The target is an HNH endonuclease.

Target sequence: MKLTPKQRTLLRMKFGGCCAYCGCELPEKGWHADHVEALLRKPGGGAFNCSAESLDNLFPACAPCNLMKSAYELEVFRRQVSLQVERARKSSVNIRTAERFGLIEVIDKPVVFWFETYKDGMRCTG

Starting minibinder sequence: GKMSIREKLYKILPDYTKEDYMEMFGISEEEAENLQRMIDRLANYDEYSDERIFDLLQFIFFFQGLSDEEFQELLDEVENR

This is the structural model for those sequences.
Amino acid sequence: MKLTPKQRTLLRMKFGGCCAYCGCELPEKGWHADHVEALLRKPGGGAFNCSAESLDNLFPACAPCNLMKSAYELEVFRRQVSLQVERARKSSVNIRTAERFGLIEVIDKPVVFWFETYKDGMRCTG
Amino acid sequence: GKMSIREKLYKILPDYTKEDYMEMFGISEEEAENLQRMIDRLANYDEYSDERIFDLLQFIFFFQGLSDEEFQELLDEVENR
């Protein structure tokens, strides 16, 4: 779906100028319109679920969140985010060492996306 | 070869199949499909610098739970193709 400049500006500000998922501050460029209900792509272009291309199905996302969410349903994406500490511990001596020495602390709580708790006036997380 | 990361994304990486990723990294078909899908999406990012594209490709690997060594293996394979 193509967005006019006006529509793009409104979308960027939909959740206070922050990524709908992680809550990081979005620059004027380098963020993406993410389809909340993933589009089922056809060979050669287009999508099987074309009704999901409406503006109501678009959230502003930073590049990492847009890539991570890809074509996942929202709850699948939430699960993928919940696995990140486990994956980091498996792959990084640095993370394991930092945790052992108390230089970082893993917080065990549910993944909550920025858009789920956003209220006007809230400031981006980072 | 002096292929930029963007040339790799446009010219070489689209030819990699999920079977290639399964063989290279010992991952499941579903995991390989997800990896391929994220790389394809990254290739459509038009306004990023080469450095940002490189960082995002590396990020895709780490998000999937792959190592820096596995990321480097892909880069080496692309240079040899």

All structures and binding outcomes described here come from a prediction model, and none has been measured.

The first design swaps L42F in the binder's third helix, and it ranks far lower than the starting baseline. L42 rests against target L67, whereas the phenylalanine version cannot be placed reliably on the target. The ring is probably too bulky for a space that suits leucine, so L42 stays.

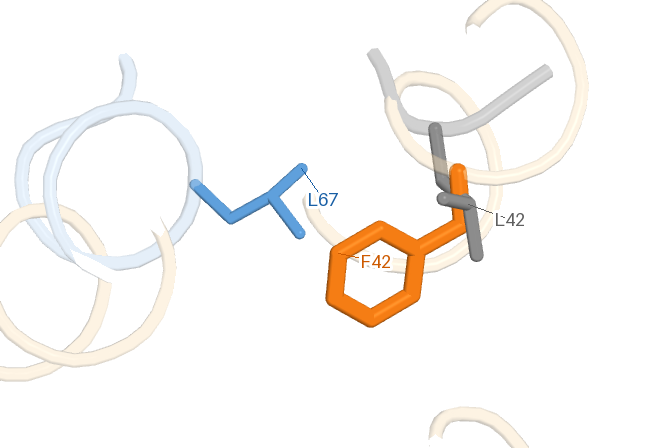
L42F overlaid on the baseline pose beside target L67, with the old side chain gray, the new one orange and the target blue. Dashes in these pictures mark polar contacts in a single prediction; the text counts only contacts that most of the models share.

R37E, also in helix 3, leaves computed binding about the same. The arginine lies against target A71, while the glutamate only grazes S70 and A71, and binder M38 trades target L67 for Y72. Tolerating a charge reversal suggests that position 37 contributes little. The baseline is unchanged.

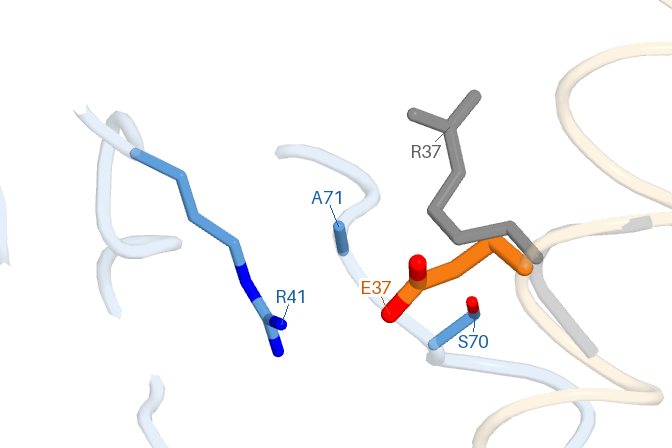
Binder swap R37E with target R41, S70 and A71.

With F59E in helix 4, the design ranks higher. Both side chains lie against target P64 and M68, so the contact changes are elsewhere. Binder M38 moves from target L67 to M68 and Y72, and binder Y45 gains a hydrogen bond to the target A63 backbone. Meanwhile, binder N34 loses its hydrogen bond to target Y72, and binder I60 leaves target L67. Removing the ring may let the helices settle better, though these mixed changes give no clear cause. F59E joins the baseline.

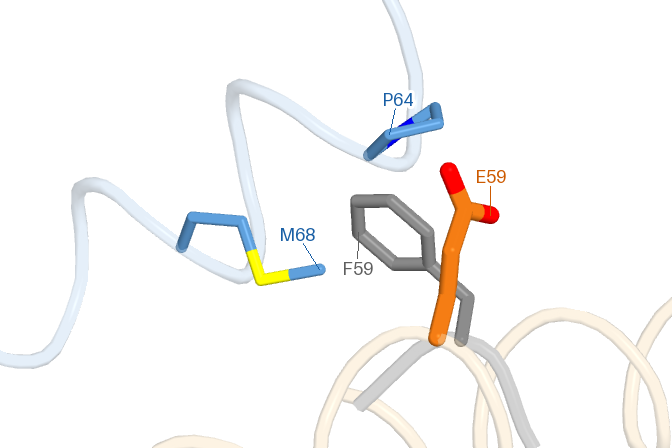
F59E next to target P64 and M68.

The next design combines R37A and M38S in helix 3 with Q64E in helix 4, and computed binding goes up. Position 37 only skims the target before and after. M38 had leaned on target M68, A71 and Y72, while the small serine hydrogen-bonds to S70 and the L67 backbone. E64 keeps the glutamine's hydrogen bond to target Y72, packs against that residue and adds a bond to Q80. Binder E30 also comes to rest on target Y72 and V76, and binder E31 forms a salt bridge with target R87.

A closer, more polar fit plausibly explains the gain, but no single swap can take the credit. All three enter the baseline.

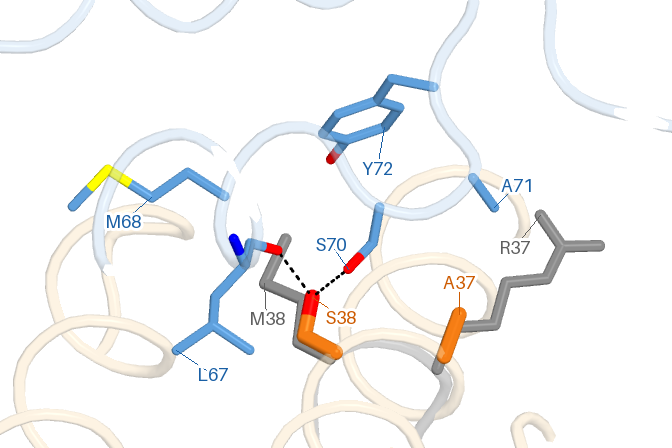
M38S and R37A with target L67, M68, S70, A71 and Y72.

L13K in helix 1 sends computed binding sharply down. L13 has no consistent contact with the target, yet the lysine version yields no dependable complex. The leucine may help hold the binder's own helices together, a job poorly suited to a charged side chain. The swap is dropped.

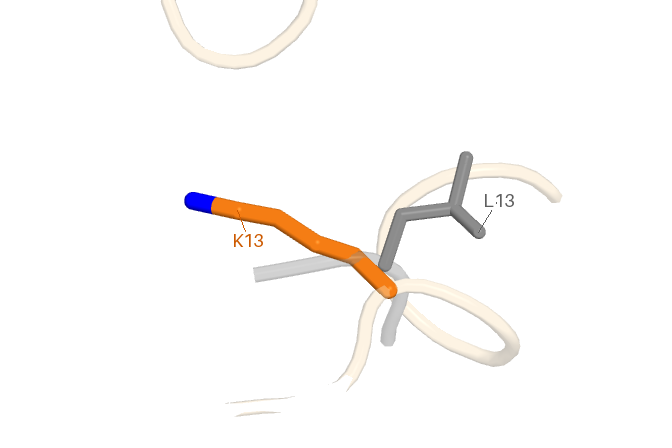
L13K overlaid on the baseline pose, with no target residue close enough to draw.

Swapping L56N, F63Q and E64K together in helix 4 gives a design that ranks far lower. In the baseline, L56 covers target A63, P64 and L67. F63 nestles among target M68, F77, Q80, V81 and Q84, with its backbone hydrogen-bonded to Q84 and R87. The variant has no trustworthy placement. Making two hydrophobic contacts polar could be responsible, as could reversing the charge beside target Y72 and Q80. None is kept.

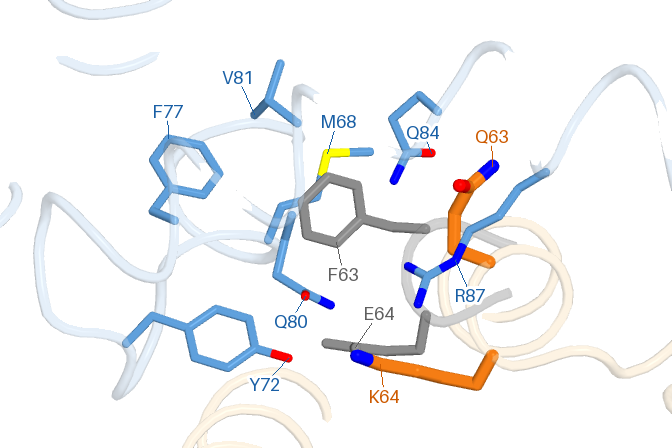
F63Q and E64K on the baseline pose, near target M68, Y72, F77, Q80, V81, Q84 and R87.

Computed binding drops steeply with Y48H, in the loop before helix 4, plus E59I and F63Y within that helix. Y48 normally touches target G30, H32 and A63, hydrogen-bonding to H32 and the G30 backbone, while E59 by now only brushes P64 and M68. The new complex is too uncertain to read. Histidine may fall short of the tyrosine's partners, or a hydroxyl at 63 may fit badly in a largely nonpolar pocket. The baseline holds.

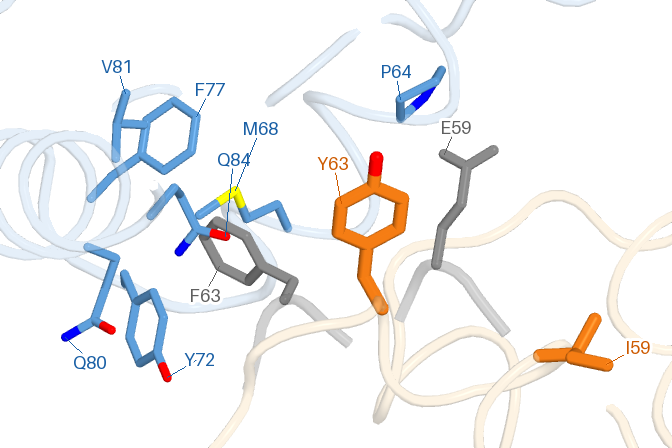
F63Y and E59I with target P64, M68, Y72, F77, Q80, V81 and Q84.

On its own, L56M in helix 4 ranks lower. Where leucine reaches target A63, P64 and L67, methionine retains only L67, and binder Y48 stops packing against target G30 and H32. Hydrophobicity alone seems insufficient here, with leucine's branched shape apparently helping to seat the nearby loop as well. L56 is retained.

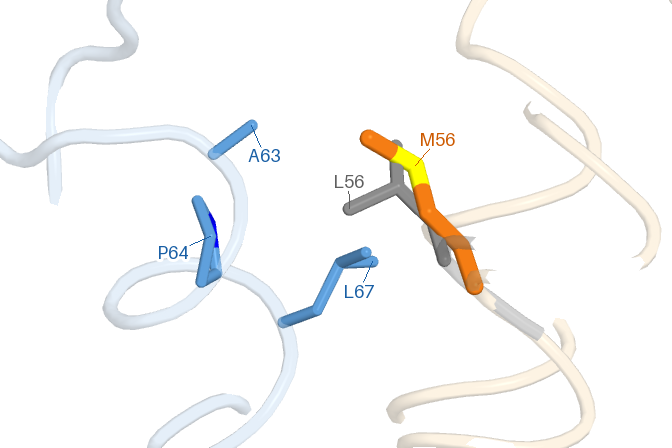
L56M beside target A63, P64 and L67.

R41K in helix 3 makes little difference to computed binding. Lysine preserves the salt bridge to target D34, the hydrogen bond to the N66 backbone and the packing against N66, giving up only L67. A positive charge on a long side chain looks like the useful feature. The baseline keeps arginine.

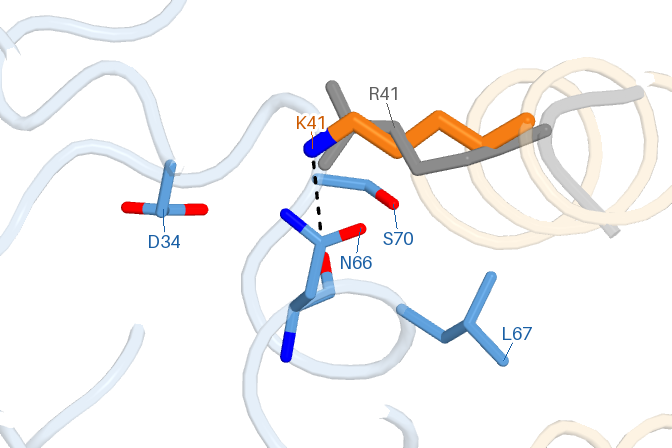
Binder swap R41K with target D34, N66, L67 and S70.

A design carrying N34F in helix 3, Y48E in the following loop and R52I in helix 4 ranks far lower. Binder N34 had rested on target Y72 and hydrogen-bonded to the backbone of M68, A71 and Y72, bonds a phenyl ring cannot make. Y48E removes the ring lying on target G30 and H32, while R52 had scarcely reached A63 and P64. No convincing complex emerges, so the first two swaps are only the likelier suspects. All three are discarded.

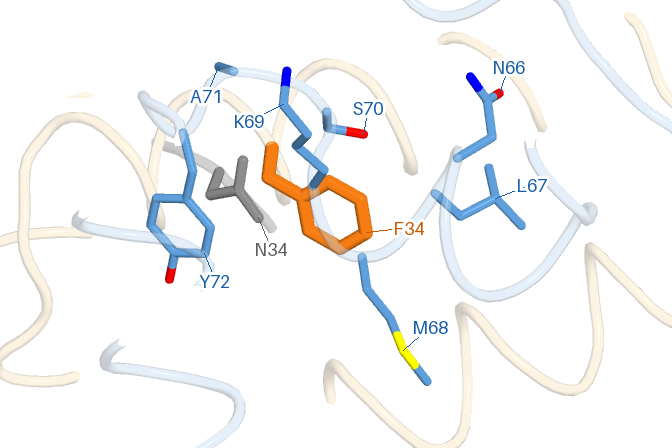
N34F overlaid on the baseline pose along target residues N66 to Y72.

After D40K in helix 3, the ranking is essentially unchanged. Neither side chain engages the target consistently, which probably explains why either charge is acceptable. The swap is not carried forward.

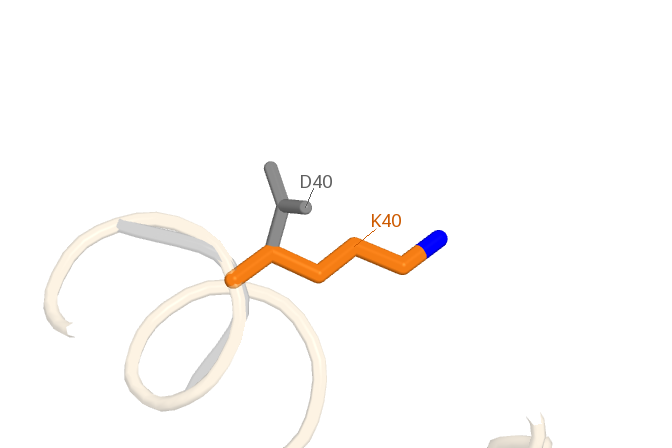
D40K, with no target residue near enough to show.

T17S, in the loop after helix 1, ranks about level with the baseline. Neither residue makes a lasting target contact, and serine keeps a small hydroxyl side chain, so the loop is presumably little disturbed. T17 remains.

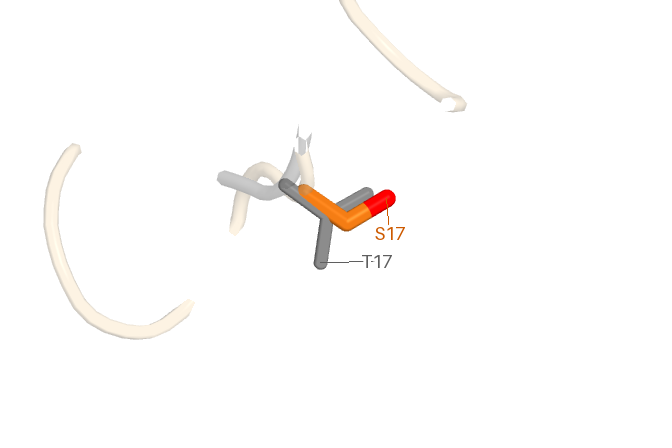
T17S, with no target residue within drawing range.

Combining R41H in helix 3, E47P in the loop and I60V in helix 4 takes computed binding far down, leaving no reliable pose. Histidine is shorter than arginine and mostly neutral, so it would struggle to keep the salt bridge to target D34. E47 only brushes target K29, but proline could distort the loop, and valine may not reach target L67 as I60 does. These effects cannot be separated, and the baseline stands.

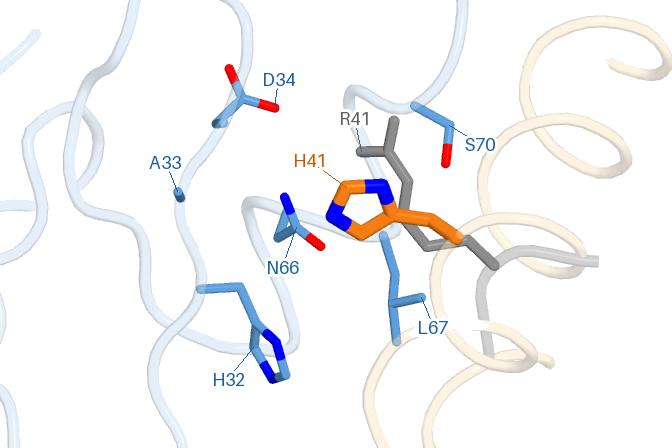
Binder swap R41H on the baseline pose, with target H32, A33, D34, N66, L67 and S70.

N34Y and S38Y in helix 3, together with F63L in helix 4, rank far lower. Binder N34 and S38 both hydrogen-bond to the target backbone within the L67 to Y72 stretch, where tyrosines probably lack room. Leucine may also underfill the F63 pocket around target F77 and V81. With no credible complex to inspect, any of these could contribute, and none is adopted.

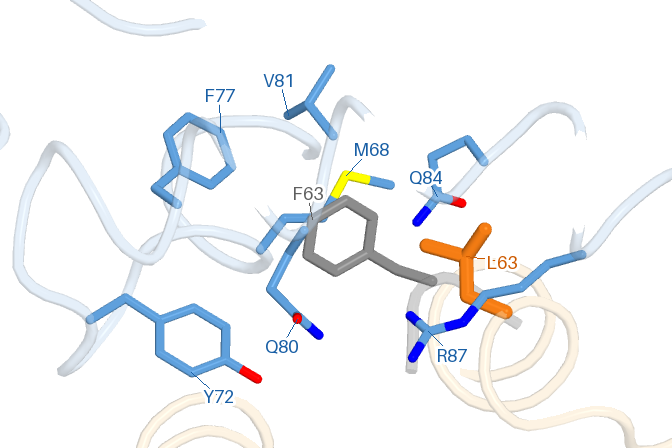
F63L on the baseline pose among target M68, Y72, F77, Q80, V81, Q84 and R87.

With G65L, in the loop after helix 4, computed binding goes down heavily. The glycine hardly meets target R87, so its contacts don't explain why the variant lacks a settled pose. The turn may need backbone angles that favor glycine, or leucine may crowd R87. G65 stays.

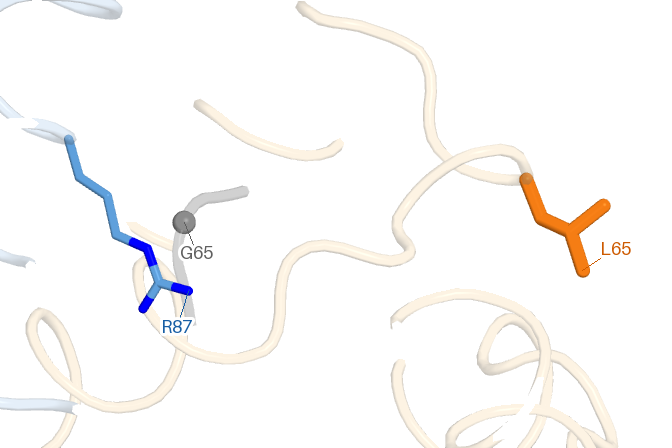
G65L overlaid on the baseline pose near target R87.

N34K alone, in helix 3, ranks far lower. Lysine still lies against target A71 and Y72, but the asparagine's hydrogen bonds to the target backbone are gone. Binder R41 also loses its salt bridge to target D34 and its packing on N66 and L67. The short amide, able both to donate and to accept hydrogen bonds, seems to position this whole stretch of helix. N34 is kept.

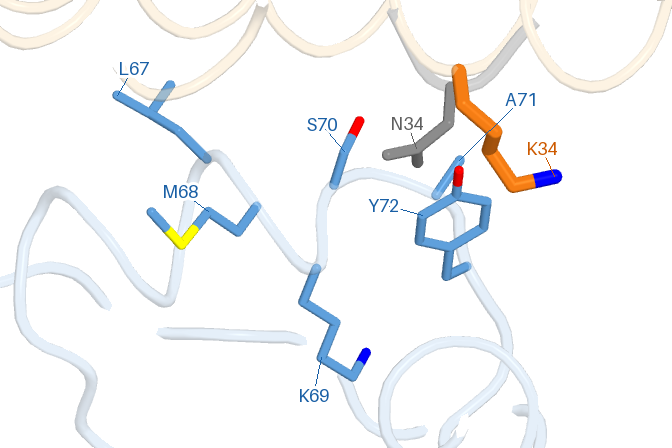
N34K with target L67, M68, K69, S70, A71 and Y72.

The best design overall carries R37A, M38S, F59E and Q64E. It ranks far higher than the start, and its interface is predicted with confidence.

Final sequence: GKMSIREKLYKILPDYTKEDYMEMFGISEEEAENLQASIDRLANYDEYSDERIFDLLQEIFFFEGLSDEEFQELLDEVENR

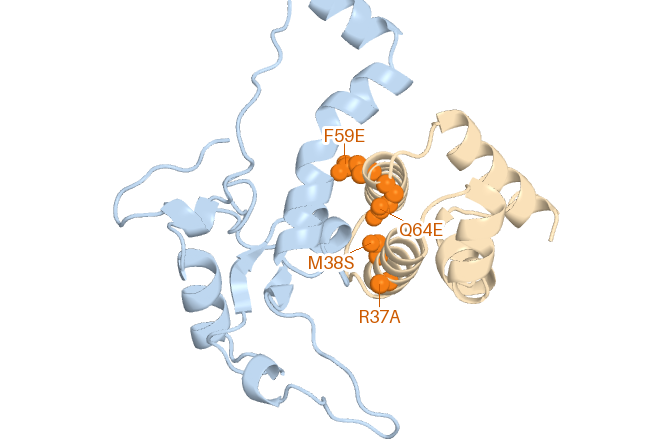
The final complex, with the target pale blue, the binder pale orange and the side chains of R37A, M38S, F59E and Q64E as orange spheres.

Against this target, the predictions favor a hydrophobic center of binder L42, L56 and I60 around target L67, with leucine preferred over the alternatives tried at 42 and 56. Aromatics flank it: binder Y45 and Y48 lie by target H32, and binder F63 fills the pocket at target M68, F77 and V81, although none of these was swapped alone.

Along target L67 to Y72, they favor small hydrogen-bonding side chains, most clearly binder N34, with S38 supported as part of a combined swap. Binder position 41 suits arginine or lysine, facing target D34. Glutamates serve the edge, with binder E30 pairing with target R79, E31 with target R87, and E64 with target Y72 and Q80. Glutamate also outranks phenylalanine at 59.

Binder positions 17, 37 and 40 tolerate the swaps tried. The predictions argue against extra bulk at 42 or 65, lysine at 13 or 34, and replacing several of the main contact residues at once.